# A helical minibinder against a Flavobacteriales lipoprotein-sorting protein

An arginine with a charged tip and a long, partly greasy stem marks the binding site on the target, an outer membrane lipoprotein-sorting protein from Flavobacteriales. Around it, neighbouring strands carry methionine, valine and aromatic side chains, with polar loops at the edges. The binder is a 74-residue helical miniprotein. All structures and binding outcomes here are computer predictions, and none has been measured.

Target sequence: MNNLKLYIIIAFCVLTNSINAQQDSKAIKIVENAIDAMGGKSFLKSISTLYCNSETQMDERAVNWITKEMIPNKGSFEIIYQDRTVYKSWYDGKLGYQLSDGKKVLANQDQFKDKEFKKNIFNEFDYLDTSLYKLEYVSIEDVESRKCNKIKATLINGKITYLYFDLKTSLLTKSETVKDGEANSFSTVIYGDYSKFKKLTYFTKMRFGSNADAQSAKIIELFYNEKINETDFK

Starting binder sequence: MSPEDRKRVRETKQVLKENEHNKNTDEILEKIIKVADKIPDKELAAIIIKNFKFYASIDDLPMFDGFLSLLLAE

The arginine is the target's Arg61, and the binder's fourth helix ends against it. That helix also crosses the target's Met58 and Tyr87, while the third helix reaches the target's Asp59, Lys179 and Gln215. Each trial mutates the working design, meaning the best design so far, and is compared with it.

## Helices 3 and 4 on the target's strands

Trial 1 makes L71Y, and predicted binding is sharply reduced. The binder's Leu71, late in helix 4, rests against the target's Arg61, and tyrosine keeps that contact without adding another. The contacts alone do not explain the loss, although a broad ring may fit less well than leucine beside the arginine's stem.

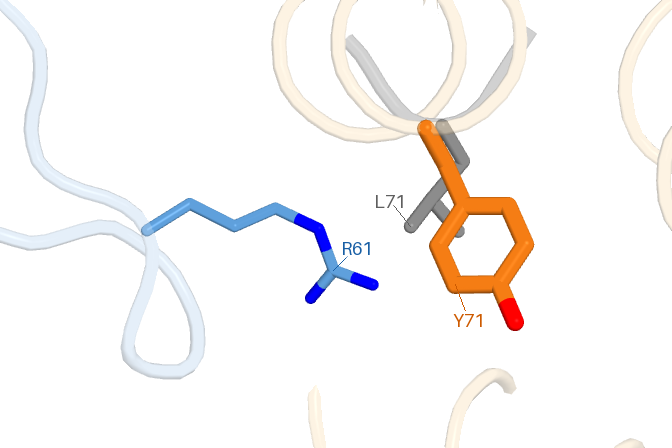
L71Y beside the target's Arg61, with the old side chain in gray, the new one in orange and target residues in blue. Here and below, any dashes link polar atoms that lie close in one sampled model; the description keeps to bonds found in a majority of the models.

Trial 2 combines S57Y/F67I, and the predicted effect is strongly negative. In the working design, Ser57 in helix 3 hydrogen bonds through the backbone to the target's Lys179, and Phe67 in helix 4 lies against the target's Met58 and Asp59. The variant has no reliable bound structure. Tyrosine may crowd the Lys179 loop, or isoleucine may leave a gap where the ring was, but the two effects cannot be separated.

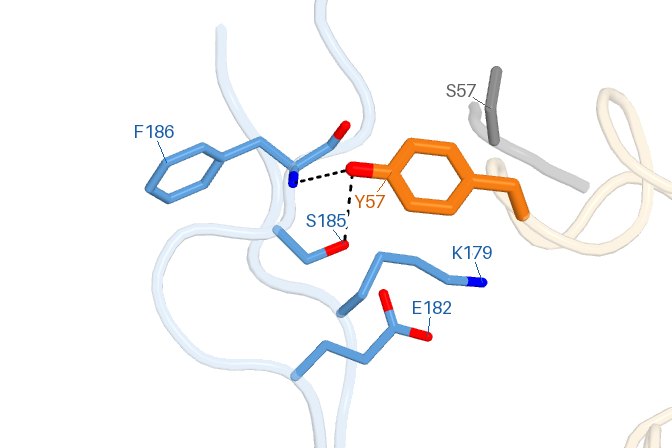
S57Y near the target's Lys179, Glu182, Ser185 and Phe186.

With Y55L/S69D in trial 3, predicted affinity rises substantially. Tyr55 in helix 3 hydrogen bonds to the target's Gln215, whereas leucine there has no consistent partner. In helix 4, Asp69 sits against the target's Tyr87, as serine does.

The new contacts appear elsewhere, in a binder loop. Glu20 packs against the target's Asn108 and forms a backbone hydrogen bond with it, His21 hydrogen bonds to the target's Asp110, and Asn24 stops packing against Asn108. This suggests that the binder settles slightly differently, though this trial cannot say which mutation is responsible. Both are carried forward in the working design.

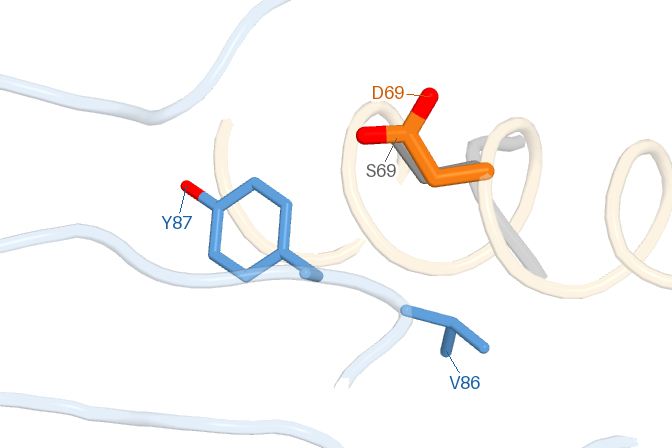
S69D beside the target's Val86 and Tyr87.

## The binder's C-terminus and the target's Arg61

E74Q, in trial 4, is predicted to impair binding severely. Glu74, the binder's last residue, forms a salt bridge with the target's Arg61 and packs against both Arg61 and Tyr81. Glutamine has nearly the same shape and can still hydrogen bond, yet no dependable complex is predicted. The missing negative charge is the likeliest cause.

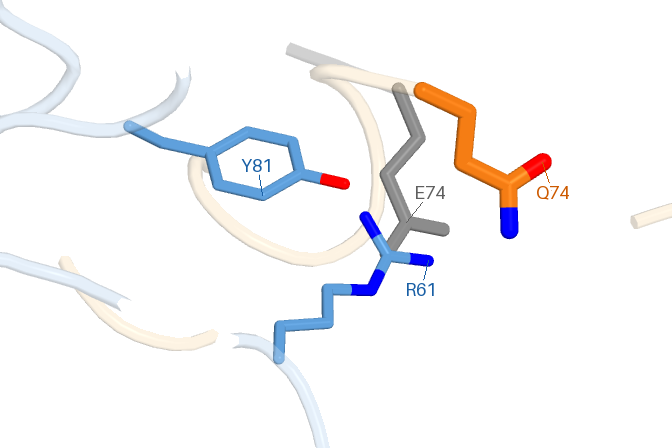
E74Q next to the target's Arg61 and Tyr81.

Trial 5 makes E74R, and the modelled interaction gets much weaker. The binder's placement is again uncertain. Arginine removes the acidic half of the salt bridge and would put a positive charge beside the target's Arg61, which fits the same electrostatic reading.

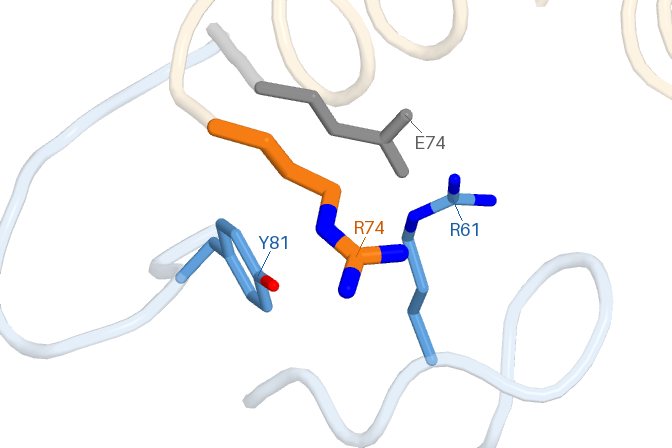
E74R with the target's Arg61 and Tyr81.

In trial 6, K50R/E74L, predicted affinity falls steeply. The binder's Lys50 in helix 3 forms a salt bridge with the target's Asp59, which arginine could in principle keep. Leucine at 74 could offer packing to the target's Tyr81 but no charge to Arg61. No convincing bound arrangement emerges. Given the single mutations at 74, losing the glutamate could account for this, and the effect of K50R remains unknown.

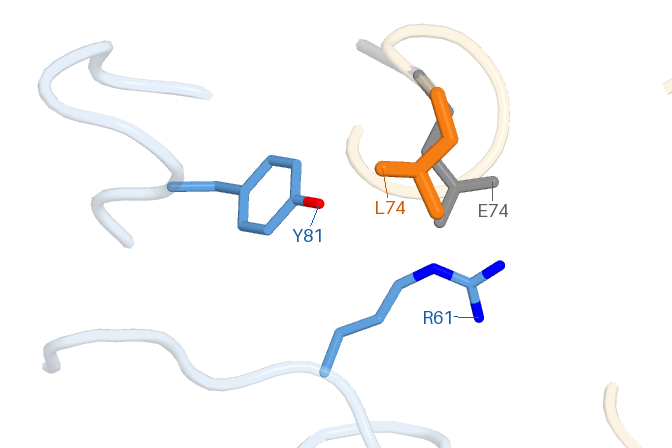
E74L facing the target's Arg61 and Tyr81.

## The face of helix 4 and the binder's loop

Trial 7 pairs E20Q/L70N, and predicted binding is greatly reduced. The binder's Leu70 fills a largely hydrophobic patch formed by the target's Met58, Val63, Tyr81 and Val86, with Arg61 alongside. Asparagine would bring a polar amide into that patch, at a probable cost in lost hydration. Glu20's hydrogen bond to the target's Asn108 involves the backbone and might survive as glutamine. The variant cannot be placed with confidence, so L70N is the likelier cause on chemical grounds only.

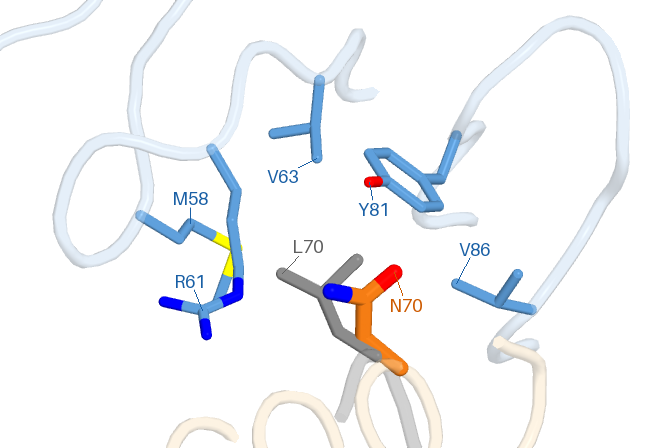
L70N laid onto the earlier design's pose, among the target's Met58, Arg61, Val63, Tyr81 and Val86.

For K23M/L70A in trial 8, the predicted effect is heavily negative. The loop residue Lys23 only grazes the target's Asp180 in the working design, and methionine removes its charge. Alanine at 70 is nonpolar but probably too short to fill the patch. Once more there is no trustworthy complex. Trials 7 and 8 together suggest that position 70 needs both bulk and hydrophobicity, although neither changes it alone.

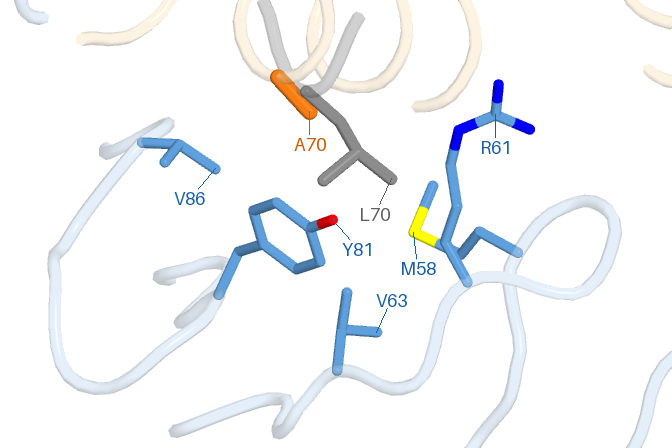
L70A overlaid on the earlier design's pose, with the target's Met58, Arg61, Val63, Tyr81 and Val86.

Trial 9 introduces P62S/D69Y, which is predicted to impair binding markedly. Pro62, early in helix 4, packs against the target's Gln111, and Asp69 lies against the target's Tyr87. Serine gives up proline's rigidity and nonpolar ring, while tyrosine is far larger than the serine or aspartate previously seen at 69. Either could explain why the variant finds no settled position.

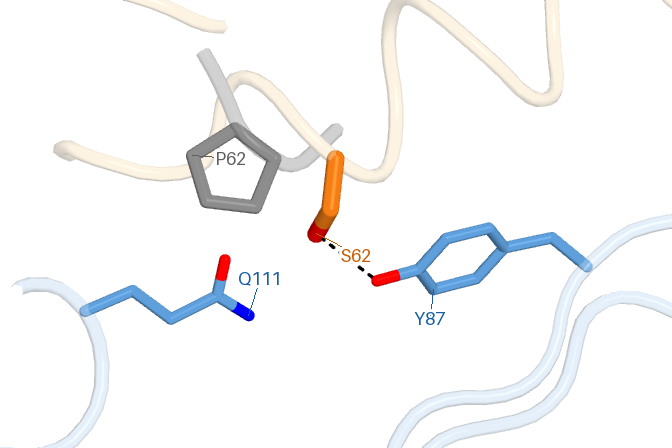
P62S near the target's Tyr87 and Gln111.

Trial 10 makes K23R, and predicted binding is essentially unchanged. Arginine keeps the positive charge and brushes the target's Gly181 as well as Asp180. Such light contact at the rim seems to accommodate either basic residue, and the working design keeps lysine.

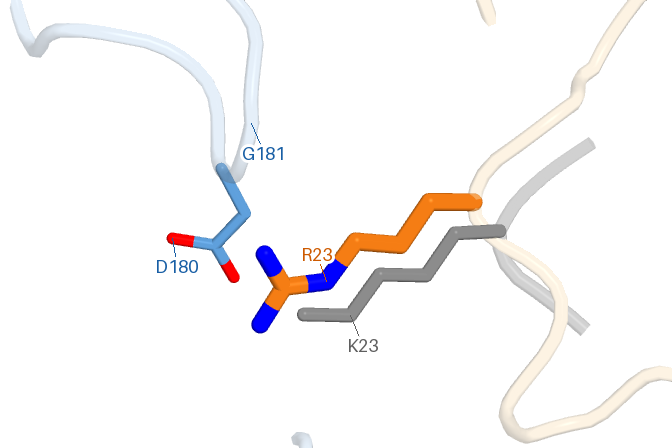
K23R beside the target's Asp180 and Gly181.

With G66Y in trial 11, the modelled interaction gets far weaker. The binder's Gly66, in the middle of helix 4, makes only slight contact with the target's Ile79 and Tyr87, and the tyrosine variant has no credible bound structure. Glycine probably lets the helix lie close to the strands, where a large ring would collide with them. Slight contact need not mean spare room.

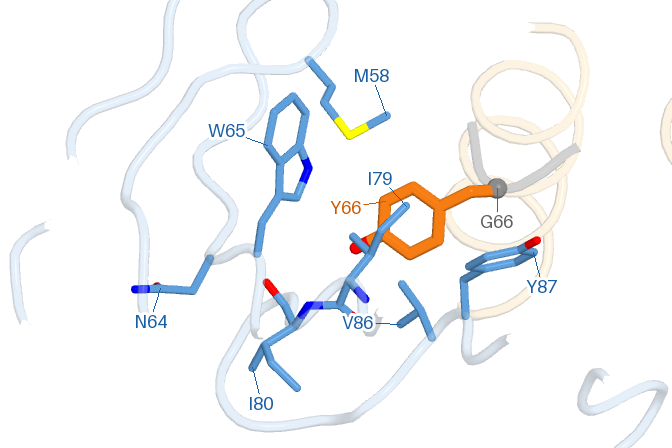
G66Y laid onto the earlier design's pose, with the target's Met58, Asn64, Trp65, Ile79, Ile80, Val86 and Tyr87.

## Helix 1 and the flanks of the interface

Trial 12 tests R10Y, and the predicted effect is neutral. Arg10 in the binder's first helix forms a salt bridge with the target's Asp101, which tyrosine merely skims. This peripheral ion pair appears to contribute little, perhaps because water competes for both charges. Arg10 stays.

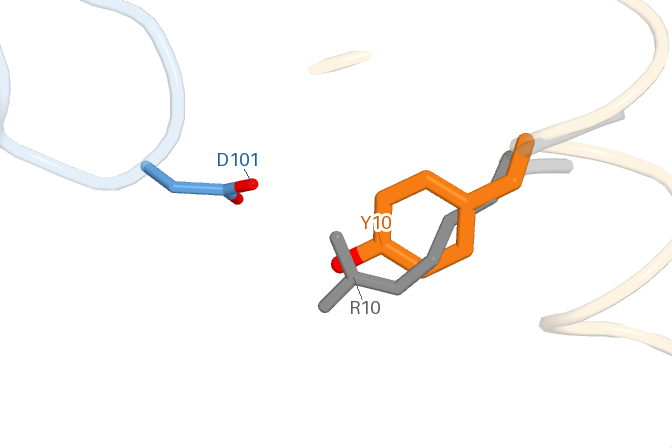
R10Y near the target's Asp101.

Trial 13 makes D65L, and predicted binding is improved. In the working design, Asp65 in helix 4 hydrogen bonds to the target's Gln98. Leucine gives up that bond and packs against the target's Tyr87, while the binder's Phe54 gains contact with the target's Ala214. Covering an aromatic ring with a nonpolar side chain is plausibly worth more than the polar bond, and leucine also suits a helix better than aspartate does. D65L joins the working design.

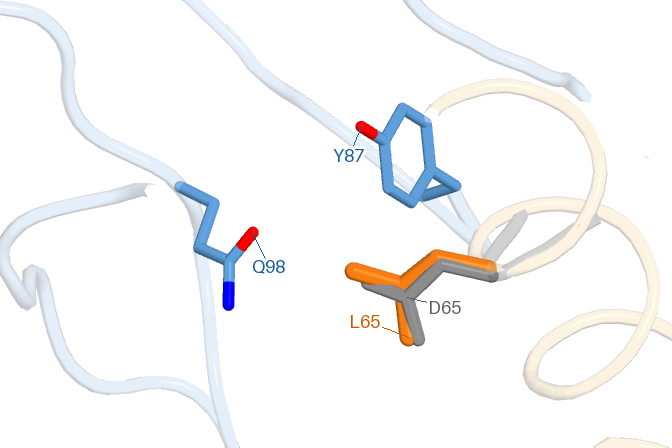
D65L with the target's Tyr87 and Gln98.

Trial 14, L55Y, restores the starting residue, and predicted affinity falls sharply. Tyrosine regains its hydrogen bond to the target's Gln215. The binder also gains hydrogen bonds from Asn24 to the target's Asn108 and from Glu27 to the target's Gln98, and Asn51 packs against the target's Asp59. However, the contacts of Glu20 with Asn108 and of His21 with Asp110 disappear.

These are the contacts that arrive in trial 3, so position 55 appears to control how the distant loop meets the target. Leu55 therefore matters even without a steady contact of its own, and it is kept. The separate value of S69D is still unknown.

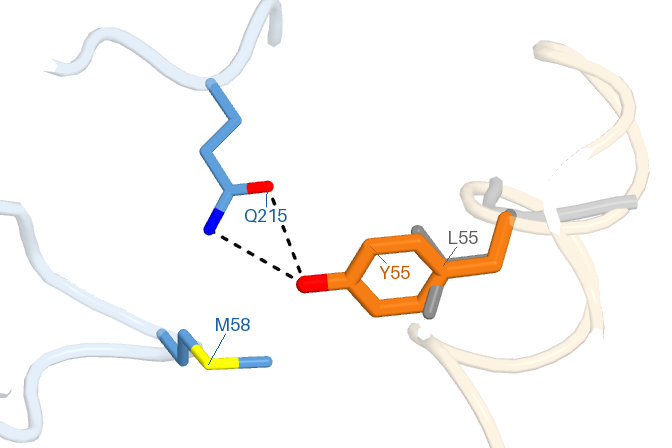
L55Y near the target's Met58 and Gln215.

E4K in trial 15 leaves predicted binding about the same. Neither glutamate nor lysine at this helix 1 position holds a contact with the target, which probably explains why reversing the charge has so little effect. Glu4 is retained.

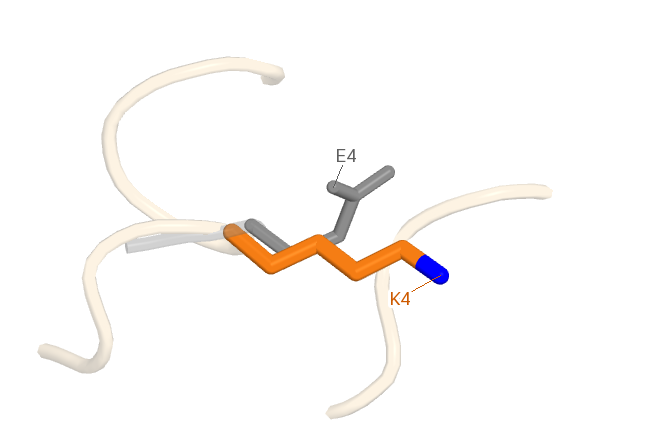
E4K, with no target residue close enough to be drawn.

In trial 16, R8M, predicted affinity holds steady. This helix 1 position also has no lasting contact with the target, before or after the mutation. Methionine apparently finds nothing there to pack against, and Arg8 remains.

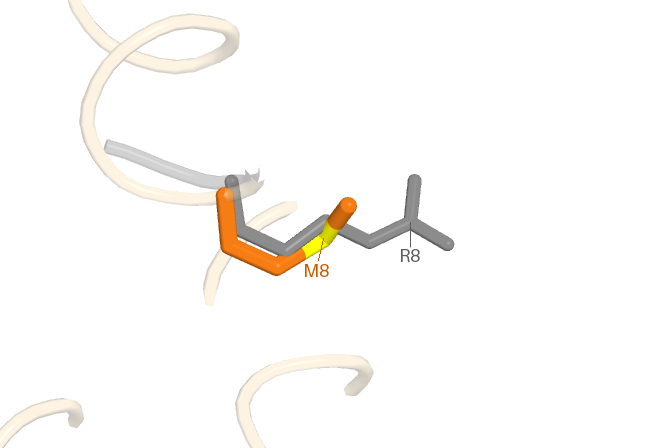
R8M, which has no target residue near enough to show.

## The whole interface

The best design overall comes from trial 13 and carries Y55L/D65L/S69D. Its predicted binding is greatly improved over the starting design, and its interface is modelled with confidence.

Final binder sequence: MSPEDRKRVRETKQVLKENEHNKNTDEILEKIIKVADKIPDKELAAIIIKNFKFLASIDDLPMFLGFLDLLLAE

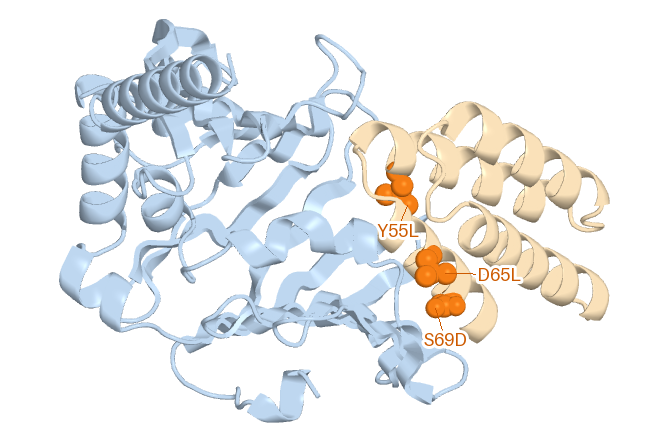
The whole final complex, with the target in pale blue, the binder in pale orange and the side chains that differ from the start as orange spheres.

The predictions favor a binder whose fourth helix lies close against the target's strands and ends in an acidic residue, Glu74, paired with the target's Arg61. Along that helix they favor leucine at 65 against the target's Tyr87, glycine over a bulky ring at 66, and leucine over tyrosine at 71. Paired mutations suggest keeping a sizeable hydrophobic side chain at 70 and, less certainly, Ser57, Pro62, Phe67 and a small residue at 69. The binder's Met63 packs against the target's Met58, Trp65 and Phe77, but its importance is untested.

In helix 3, leucine is favored over tyrosine at 55, together with the loop contacts from Glu20 and His21 to the target's Asn108 and Asp110. Binder positions 4, 8, 10 and 23 tolerate the single mutations tried but show no predicted gain. The changes to avoid are removing the negative charge at 74, putting tyrosine at 55, 66 or 71, and probably shrinking Leu70 or making it polar.